# Edits to a nanobody directed at a ClpS protein from Chamaesiphon

The starting design is a nanobody (VHH) modelled against a helical surface of a ClpS core domain-containing adaptor protein from Chamaesiphon. All structures and effects described here come from computation and have not been verified by measurement.

Target sequence: MSVETIEQRSTSRKLAPNYRVLLHNDDFNSMEHVVQVLMTNIPHMSETKAISVMMEAHQNEMALVIVCNQEHAEHYCDVLKSHGLTSTIEPAE

Starting design: QVQLVESGGGLVQPGRSLRLSCAASGYTVRSHVMAWYRQAPGKQRELVASIFSNGNTNYADSVKGRFTISRDNGKNTVYLQMNSLKPEDTAVYYCNVNFYYYWGQGTQVTVSS

A model of the two together, with the target as the first chain:
């Protein structure tokens, strides 16, 4: 990341760490349930995107749900877990 | 063996309506997500409408307010009511069961003067 890029975007701001919210494959939840939970609880989650996330987790064991600040990532992860899904967060950088 | 047979496509003028049907055999429409996708020439197949087993429905933004998906469990059939059709709705429409698992062969809808 270049210093010039940071200064052009926001000279008064500091980089805040972003976190990835991940969905993991599991054998307990139906595909329909996974898609509905994502659509209901994740901002800007279209049905097509939710299906893509669900299928990627099914095929590749995990999928990226959203990238956001740590507080929101922890919240989304907790919400996904509260609906029976397996989710973790990790630093994006 | 699962079979999905679409019907109801055709050529219509803009502003008119069509009702598509998807008759399922070997598979119960009640217990699964049913959907309609469409594919126009040179474009990727896109989700148009879905109906979940709990009855929740979802629509692509381009068809909201004009299209209605419904299910008749007694006839094991899913419908797409398409009102106020536009030329941009021209496509082959495919019935789909359980996200990407089973597909029909498609029915052509052409909206043209």
């Amino acid at each position: 990341m270049s210093v010039e890029t940071i200064e052009q975007r926001s000279t008064s701001r500091k980089l805040a760490p972003n976190y990835r919210v991940l969905l993991h494959n599991d054998d307990f939840n139906s595909m329909e349930h996974v898609v509905q939970v994502l659509m209901t609880n994740i901002p800007h989650m279209s049905e097509t995107k939710a299906i893509s996330v669900m299928m990627e987790a099914h095929q590749n064991e995990m999928a990226l749900v959203i990238v956001c600040n740590q507080e929101h990532a922890e919240h989304y992860c907790d919400v996904l877990k509260s609906h029976g899904l397996t989710s973790t967060i990790e630093p994006a950088e | 063996q699962v079979q999905l047979v679409e019907s109801g496509g055709g050529l219509v003028q803009p502003g008119r309506s069509l009702r598509l049907s998807c008759a399922a055999s070997g598979y119960t429409v009640r217990s699964h997500v049913m959907a309609w996708y469409r594919q126009a020439p040179g474009k990727q197949r896109e989700l148009v409408a879905s109906i979940f087993s709990n009855g929740n429905t979802n629509y692509a933004d381009s068809v909201k307010g004009r299209f209605t998906i419904s299910r008749d469990n007694g006839k094991n059939t899913v419908y797409l009511q398409m009102n106020s059709l536009k030329p941009e709705d021209t496509a082959v429409y495919y019935c789909n069961v359980n996200f990407y698992y089973y597909w029909g062969q498609g029915t052509q809808v052409t909206v043209s003067s």

Residues are numbered sequentially along each chain, without an antibody numbering scheme. In the binder's CDR2, Ser50 and Ser53 hydrogen-bond to target Glu47 and Glu32, respectively. Between them, Phe52 lies against target Glu32, Val35, Gln36 and Glu47, while binder Asn58 meets target Met39 and Glu47. Val33 in CDR1 touches target Glu32, and framework Leu47 touches target Glu47. In CDR3, Phe99, Tyr100 and Tyr101 cover a largely hydrophobic patch that includes target Met31, Ile51, Met54 and Met55.

Each mutant is made from, and compared with, the best design so far, called the parent sequence.

## F52L

F52L, within the binding region, is predicted to strongly disfavor binding. The binder's Phe52 spans target Glu32, Val35, Gln36 and Glu47, and with leucine there the model cannot place the binder reliably. Leucine is still hydrophobic, so the loss probably reflects the size and flat shape of the phenyl ring.

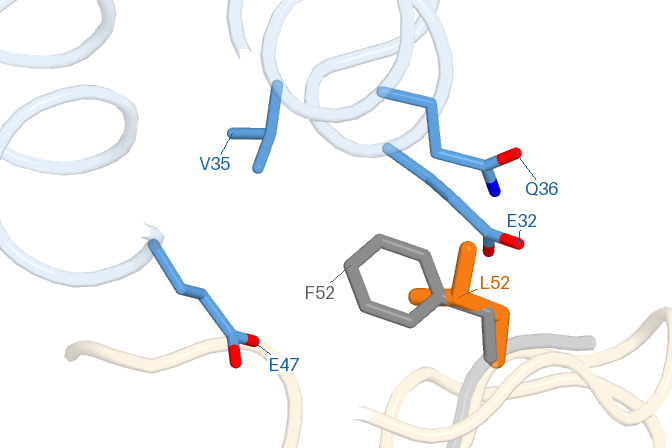
F52L overlaid on the parent's pose, with the old side chain in gray, the new in orange and target Glu32, Val35, Gln36 and Glu47 in blue. Dashes in these pictures mark polar contacts in a single prediction; the text goes by what most predictions agree on, which may be fewer bonds.

## V33I + Y100P

With V33I + Y100P, the binder is expected to bind far more loosely, and no dependable pose emerges. In the parent sequence, Val33 touches target Glu32 and Tyr100 rests against target Ile51 and Met55. Proline may distort the CDR3 backbone, but the two edits cannot be separated.

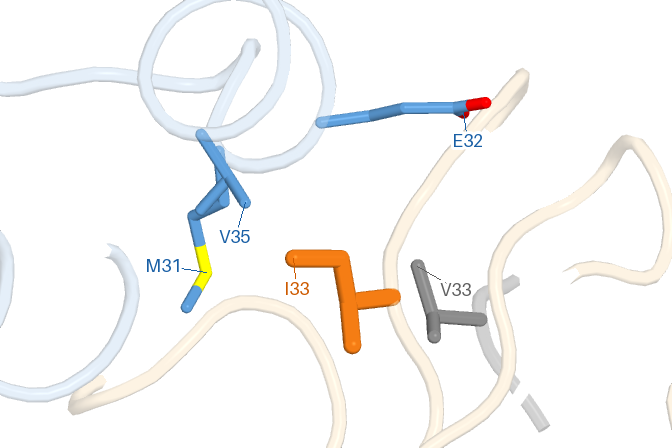
V33I beside target Met31, Glu32 and Val35.

## F52T + N56H

F52T + N56H is computed to be far worse than the parent sequence, and its placement is uncertain. Threonine removes the ring from CDR2, whereas histidine replaces an asparagine that only grazes target Gln36. Given F52L, losing the ring could be sufficient, which leaves the effect of histidine unknown.

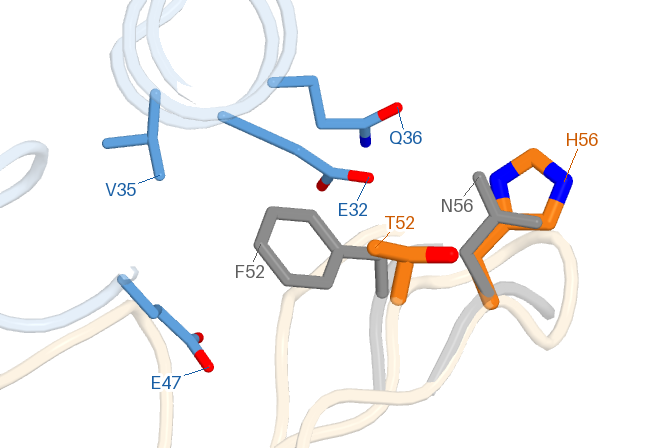
F52T + N56H overlaid on the parent's pose, near target Glu32, Val35, Gln36 and Glu47.

## F99W

F99W has an essentially neutral influence on predicted binding and is not retained. Like phenylalanine, tryptophan contacts target Met31, Glu32, Val35, Ile51 and Met54, and it adds a hydrogen bond to target Glu47, presumably through its indole NH. The patch accommodates the larger ring, but the extra bond brings no evident gain.

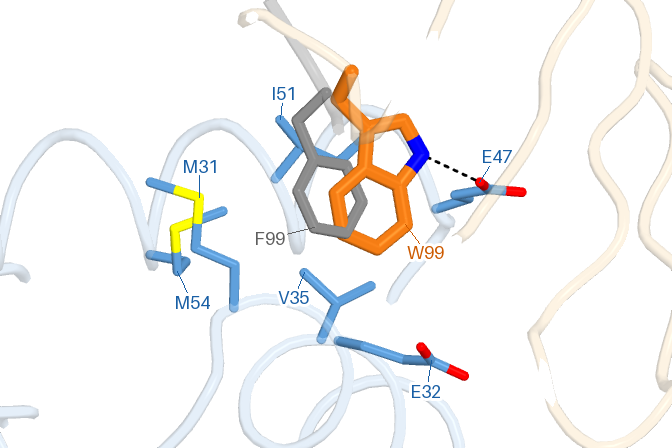
F99W among target Met31, Glu32, Val35, Glu47, Ile51 and Met54.

## S50D

With S50D, the binder is predicted to hold the target far more weakly and has no credible pose. Its Ser50 hydrogen-bonds to target Glu47. Aspartate probably replaces a small, well-placed donor with a negative charge that repels the glutamate.

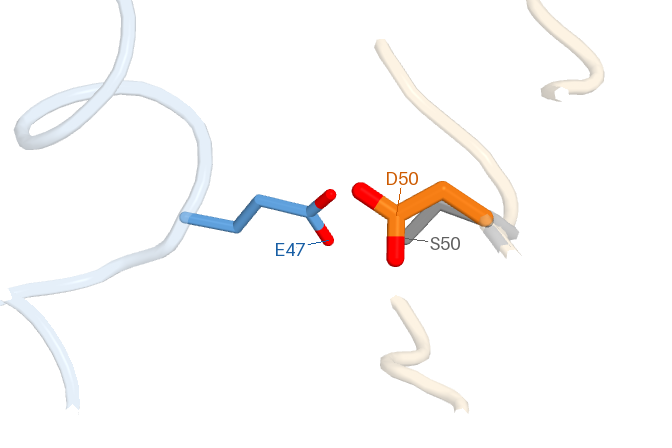
S50D overlaid on the parent's pose, next to target Glu47.

## Y100N

Y100N is modelled as roughly equivalent to the parent sequence, which stays in place. The binder's Tyr100 lies against target Ile51 and Met55, whereas asparagine makes no lasting contact. These hydrophobic contacts therefore appear to contribute little.

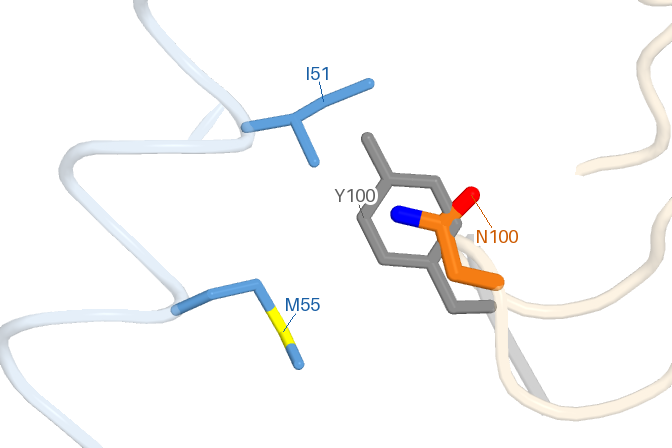
Y100N near target Ile51 and Met55.

## S53A + N58E

S53A + N58E is predicted to disfavor binding heavily, leaving the pose unresolved. Alanine lacks the hydroxyl with which binder Ser53 can supplement its backbone hydrogen bond to target Glu32. Glutamate puts a negative charge where binder Asn58 meets target Met39 and Glu47. Either change could be responsible.

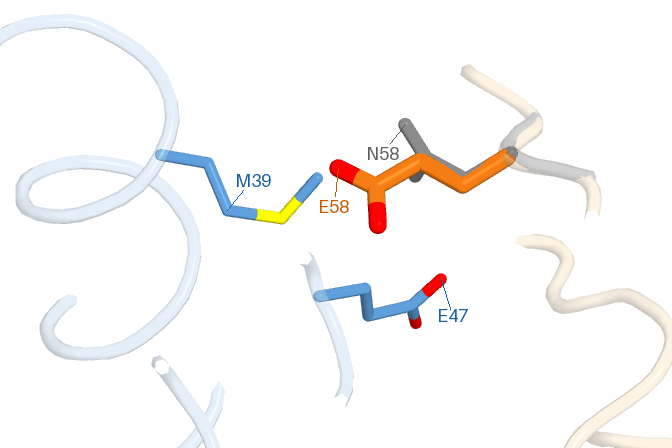
N58E overlaid on the parent's pose, beside target Met39 and Glu47.

## N54Q + Y101L

Once N54Q + Y101L is introduced, the binder is expected to bind more tightly, and this mutant becomes the parent sequence. Binder Asn54 brushes target Glu32 and Gln36, while glutamine brushes only Glu32. Leucine gives up the contact of Tyr101 with target Met31. These contacts do not explain the gain, and neither edit can be credited alone.

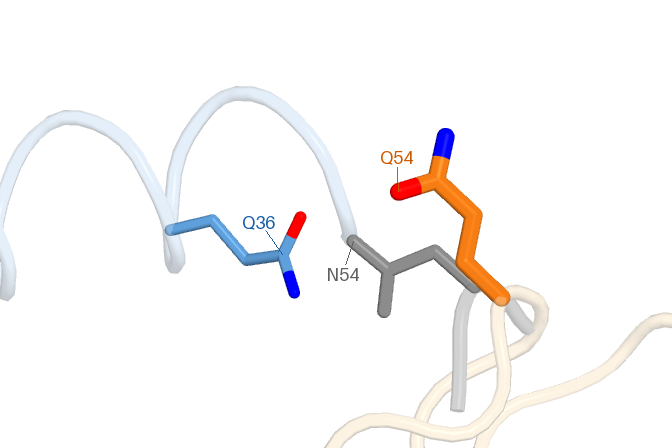
N54Q near target Gln36.

## F99W with Gln54 and Leu101

F99W is computed to be on a par with the new parent sequence and is set aside. Tryptophan again hydrogen-bonds to target Glu47 but no longer reaches target Met54. Binder Phe52 also loses contact with target Val35, as does binder Asn58 with target Glu47, so gains and losses may cancel.

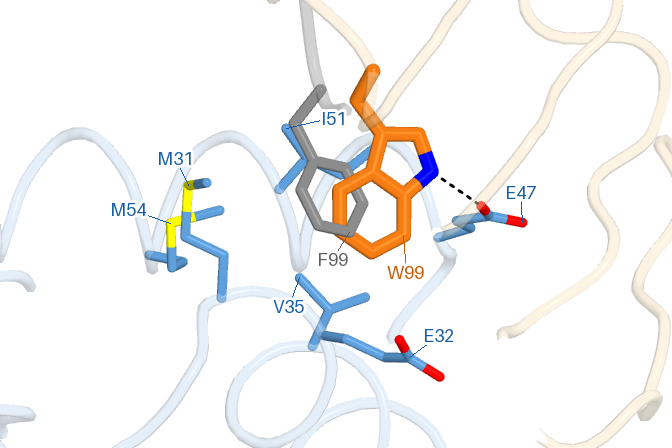
F99W with target Met31, Glu32, Val35, Glu47, Ile51 and Met54.

## S53N + Y100K

S53N + Y100K strongly disfavors binding in the model, which finds no trustworthy pose. Asparagine may be unable to reproduce the hydrogen bonding of binder Ser53 to target Glu32, and lysine brings a charge to where Tyr100 touches hydrophobic target Ile51. The tolerance of Y100N casts suspicion on S53N without proving the case.

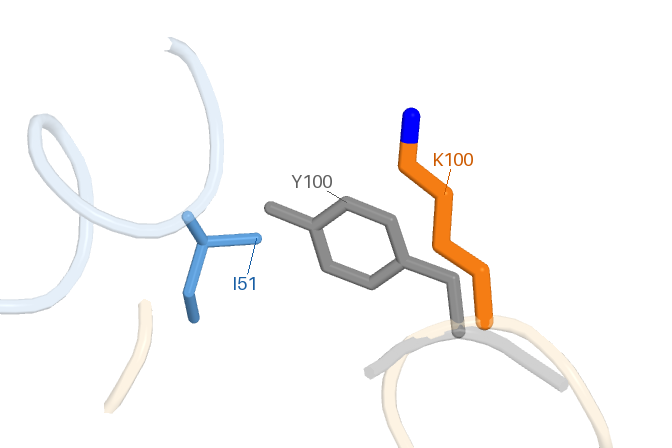
Y100K overlaid on the parent's pose, next to target Ile51.

## N56Q

With N56Q, the binder is predicted to bind much as before, and the parent sequence stands. The longer amide loses the faint contact of Asn56 with target Gln36, and binder Asn58 loses a hydrogen bond to target Glu47. Neither seems essential in this background.

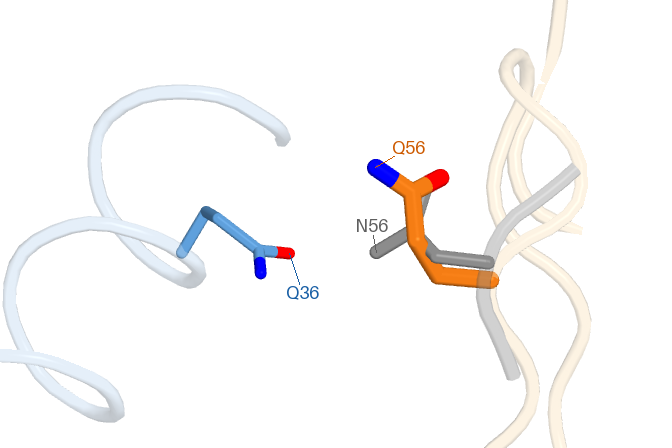
N56Q near target Gln36.

## S53N + F99V

S53N + F99V falls far below the parent sequence in predicted binding and cannot be positioned reliably. Besides replacing the serine bonded to target Glu32, it leaves a side chain probably too short to span target Met31, Val35, Ile51 and Met54. Both mutants containing S53N fare badly, so the cost of valine itself is unknown.

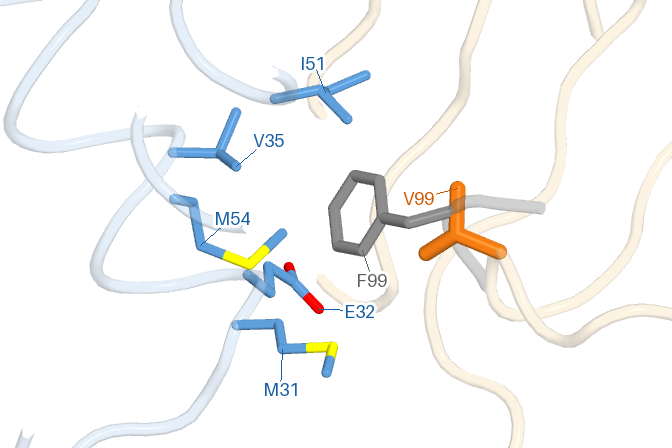
F99V overlaid on the parent's pose, among target Met31, Glu32, Val35, Ile51 and Met54.

## V33R

V33R is predicted to favor binding and joins the parent sequence. Valine only rests against target Glu32. Arginine keeps that contact and adds a backbone hydrogen bond to Glu32 and a salt bridge with target Glu47. Its long, positively charged side chain suits this acidic part of the site, which is the likely source of the gain.

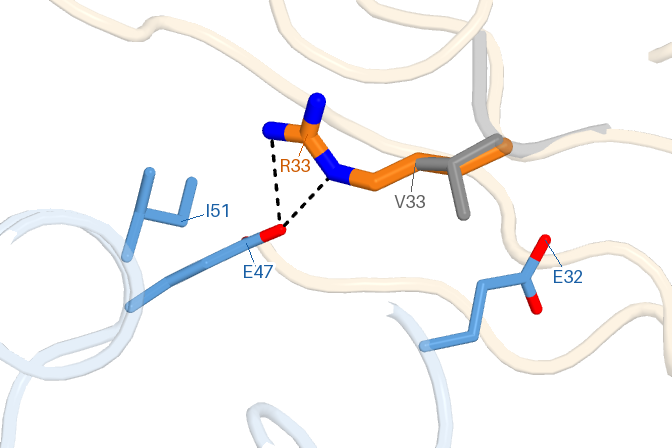
V33R with target Glu32, Glu47 and Ile51.

## Q54N + F99W

With Q54N + F99W, the binder is expected to bind more tightly, and both edits are kept. The restored Asn54 grazes target Gln36, as glutamine does in the parent sequence. Trp99 covers the same target residues as phenylalanine, this time without bonding to Glu47. Binder Asn58 no longer lies flush against target Glu47, and Tyr100 loses target Met55.

The contacts offer no clear reason for the improvement. F99W alone is neutral in both backgrounds containing Val33, so the gain may come from Q54N, from the pair, or from the presence of Arg33.

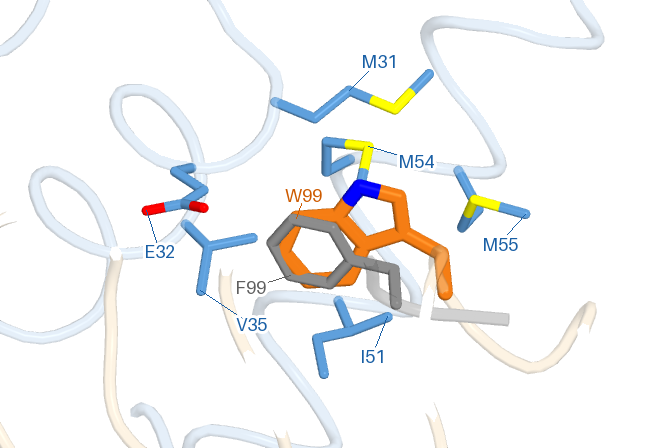
F99W among target Met31, Glu32, Val35, Ile51, Met54 and Met55.

## S53G + N54I

S53G + N54I is computed to be much worse than the parent sequence, although it still has a pose. Glycine preserves the backbone hydrogen bond to target Glu32 but loses the one made by the serine side chain. Isoleucine skims Glu32 in place of target Gln36. The missing hydroxyl is a plausible cause, though a hydrophobic residue in this polar setting may add to it.

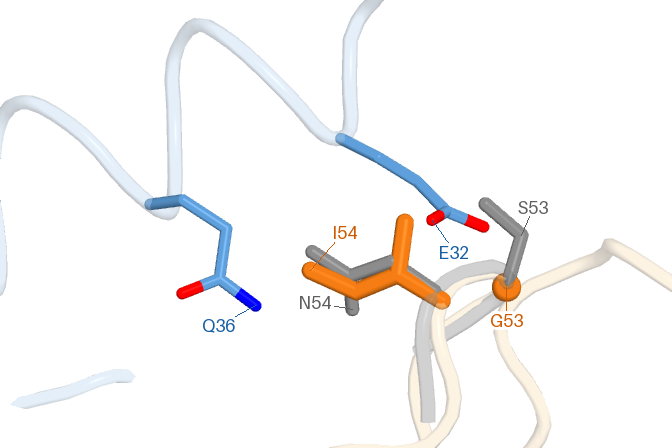
S53G + N54I beside target Glu32 and Gln36.

## S50T + F52D

S50T + F52D is predicted to disfavor binding severely, with no convincing pose. Threonine keeps a hydroxyl but adds bulk where binder Ser50 bonds to target Glu47. Aspartate replaces the ring of Phe52 with a negative charge near target Glu32 and Glu47. That edit could account for the result, so threonine cannot be judged separately.

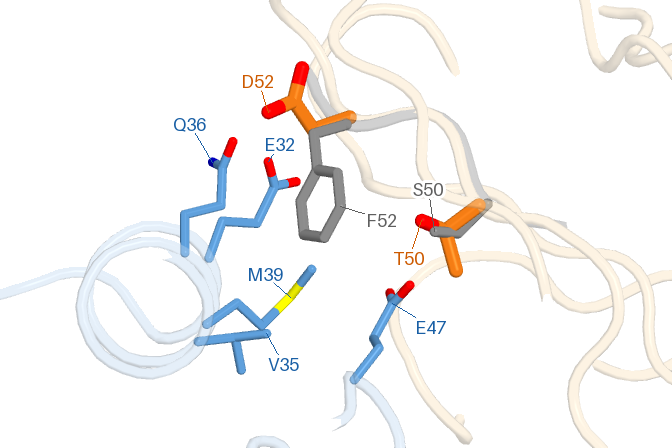
S50T + F52D overlaid on the parent's pose, with target Glu32, Val35, Gln36, Met39 and Glu47.

## F52W + N56D

With F52W + N56D, the binder is modelled to bind far more loosely. Tryptophan keeps the contacts of Phe52 and extends to target Met39, which binder Asn58 ceases to touch. Aspartate loses the hydrogen bond that Asn56 makes to target Gln36 in this parent sequence. Crowding by the larger ring, the added negative charge, or both may outweigh the broader contact.

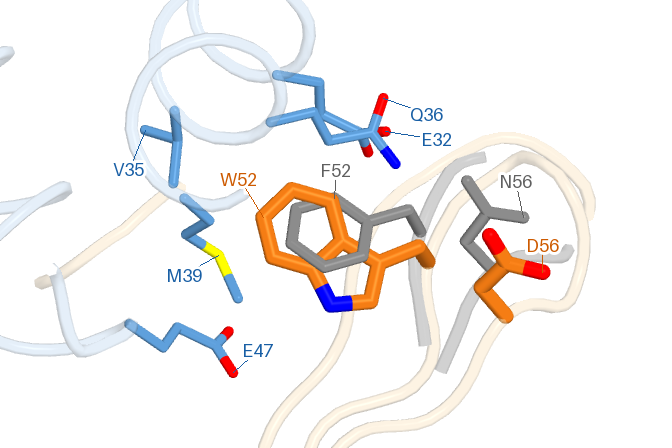
F52W + N56D with target Glu32, Val35, Gln36, Met39 and Glu47.

## S50I + Y100F

S50I + Y100F is predicted to be far inferior to the parent sequence and lacks a reliable pose. Isoleucine cannot replace the hydrogen bond from binder Ser50 to target Glu47, whereas phenylalanine preserves the ring that touches target Ile51. S50I is the likelier cause, although it is not tested alone.

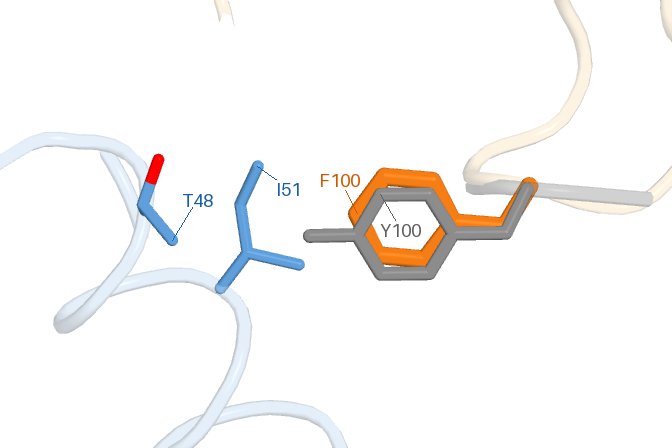
Y100F overlaid on the parent's pose, near target Thr48 and Ile51.

## The resulting design and the preferences of the target

The best design is the Q54N + F99W mutant, which differs from the start by V33R + F99W + Y101L, position 54 having returned to asparagine. Its predicted binding is far better than that of the start, and its interface is modelled with confidence.

Final design: QVQLVESGGGLVQPGRSLRLSCAASGYTVRSHRMAWYRQAPGKQRELVASIFSNGNTNYADSVKGRFTISRDNGKNTVYLQMNSLKPEDTAVYYCNVNWYLYWGQGTQVTVSS

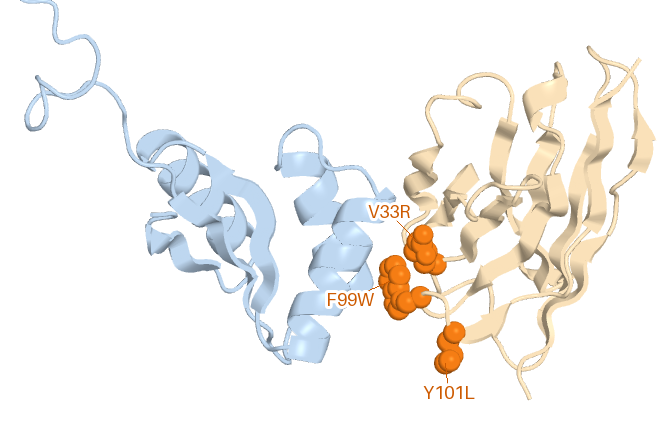
The whole final complex, with the target in pale blue, the binder in pale orange and the side chains that differ from the start as orange spheres.

The predictions favor a binder organized around target Glu32 and Glu47. Arginine at binder position 33 engages both and is the only edit to improve predicted binding by itself. Serines at binder positions 50 and 53 supply compact hydrogen-bond donors to Glu47 and Glu32, respectively, with phenylalanine at 52 lying across the surface between them. Every mutant altering one of these three CDR2 residues fares far worse, although only F52L and S50D isolate the effect.

Binder position 99 is best served by a large aromatic side chain over target Met31, Val35, Ile51 and Met54, with tryptophan in the best design. At the margin, neutral amides suit binder positions 54, 56 and 58, and the tyrosines at 100 and 101 appear dispensable, though not necessarily open to any replacement.

The predictions argue against removing the serine hydroxyls, changing the size of Phe52, or adding negative charge to CDR2 near the target's glutamates. They also show that additional contacts do not by themselves ensure tighter modelled binding.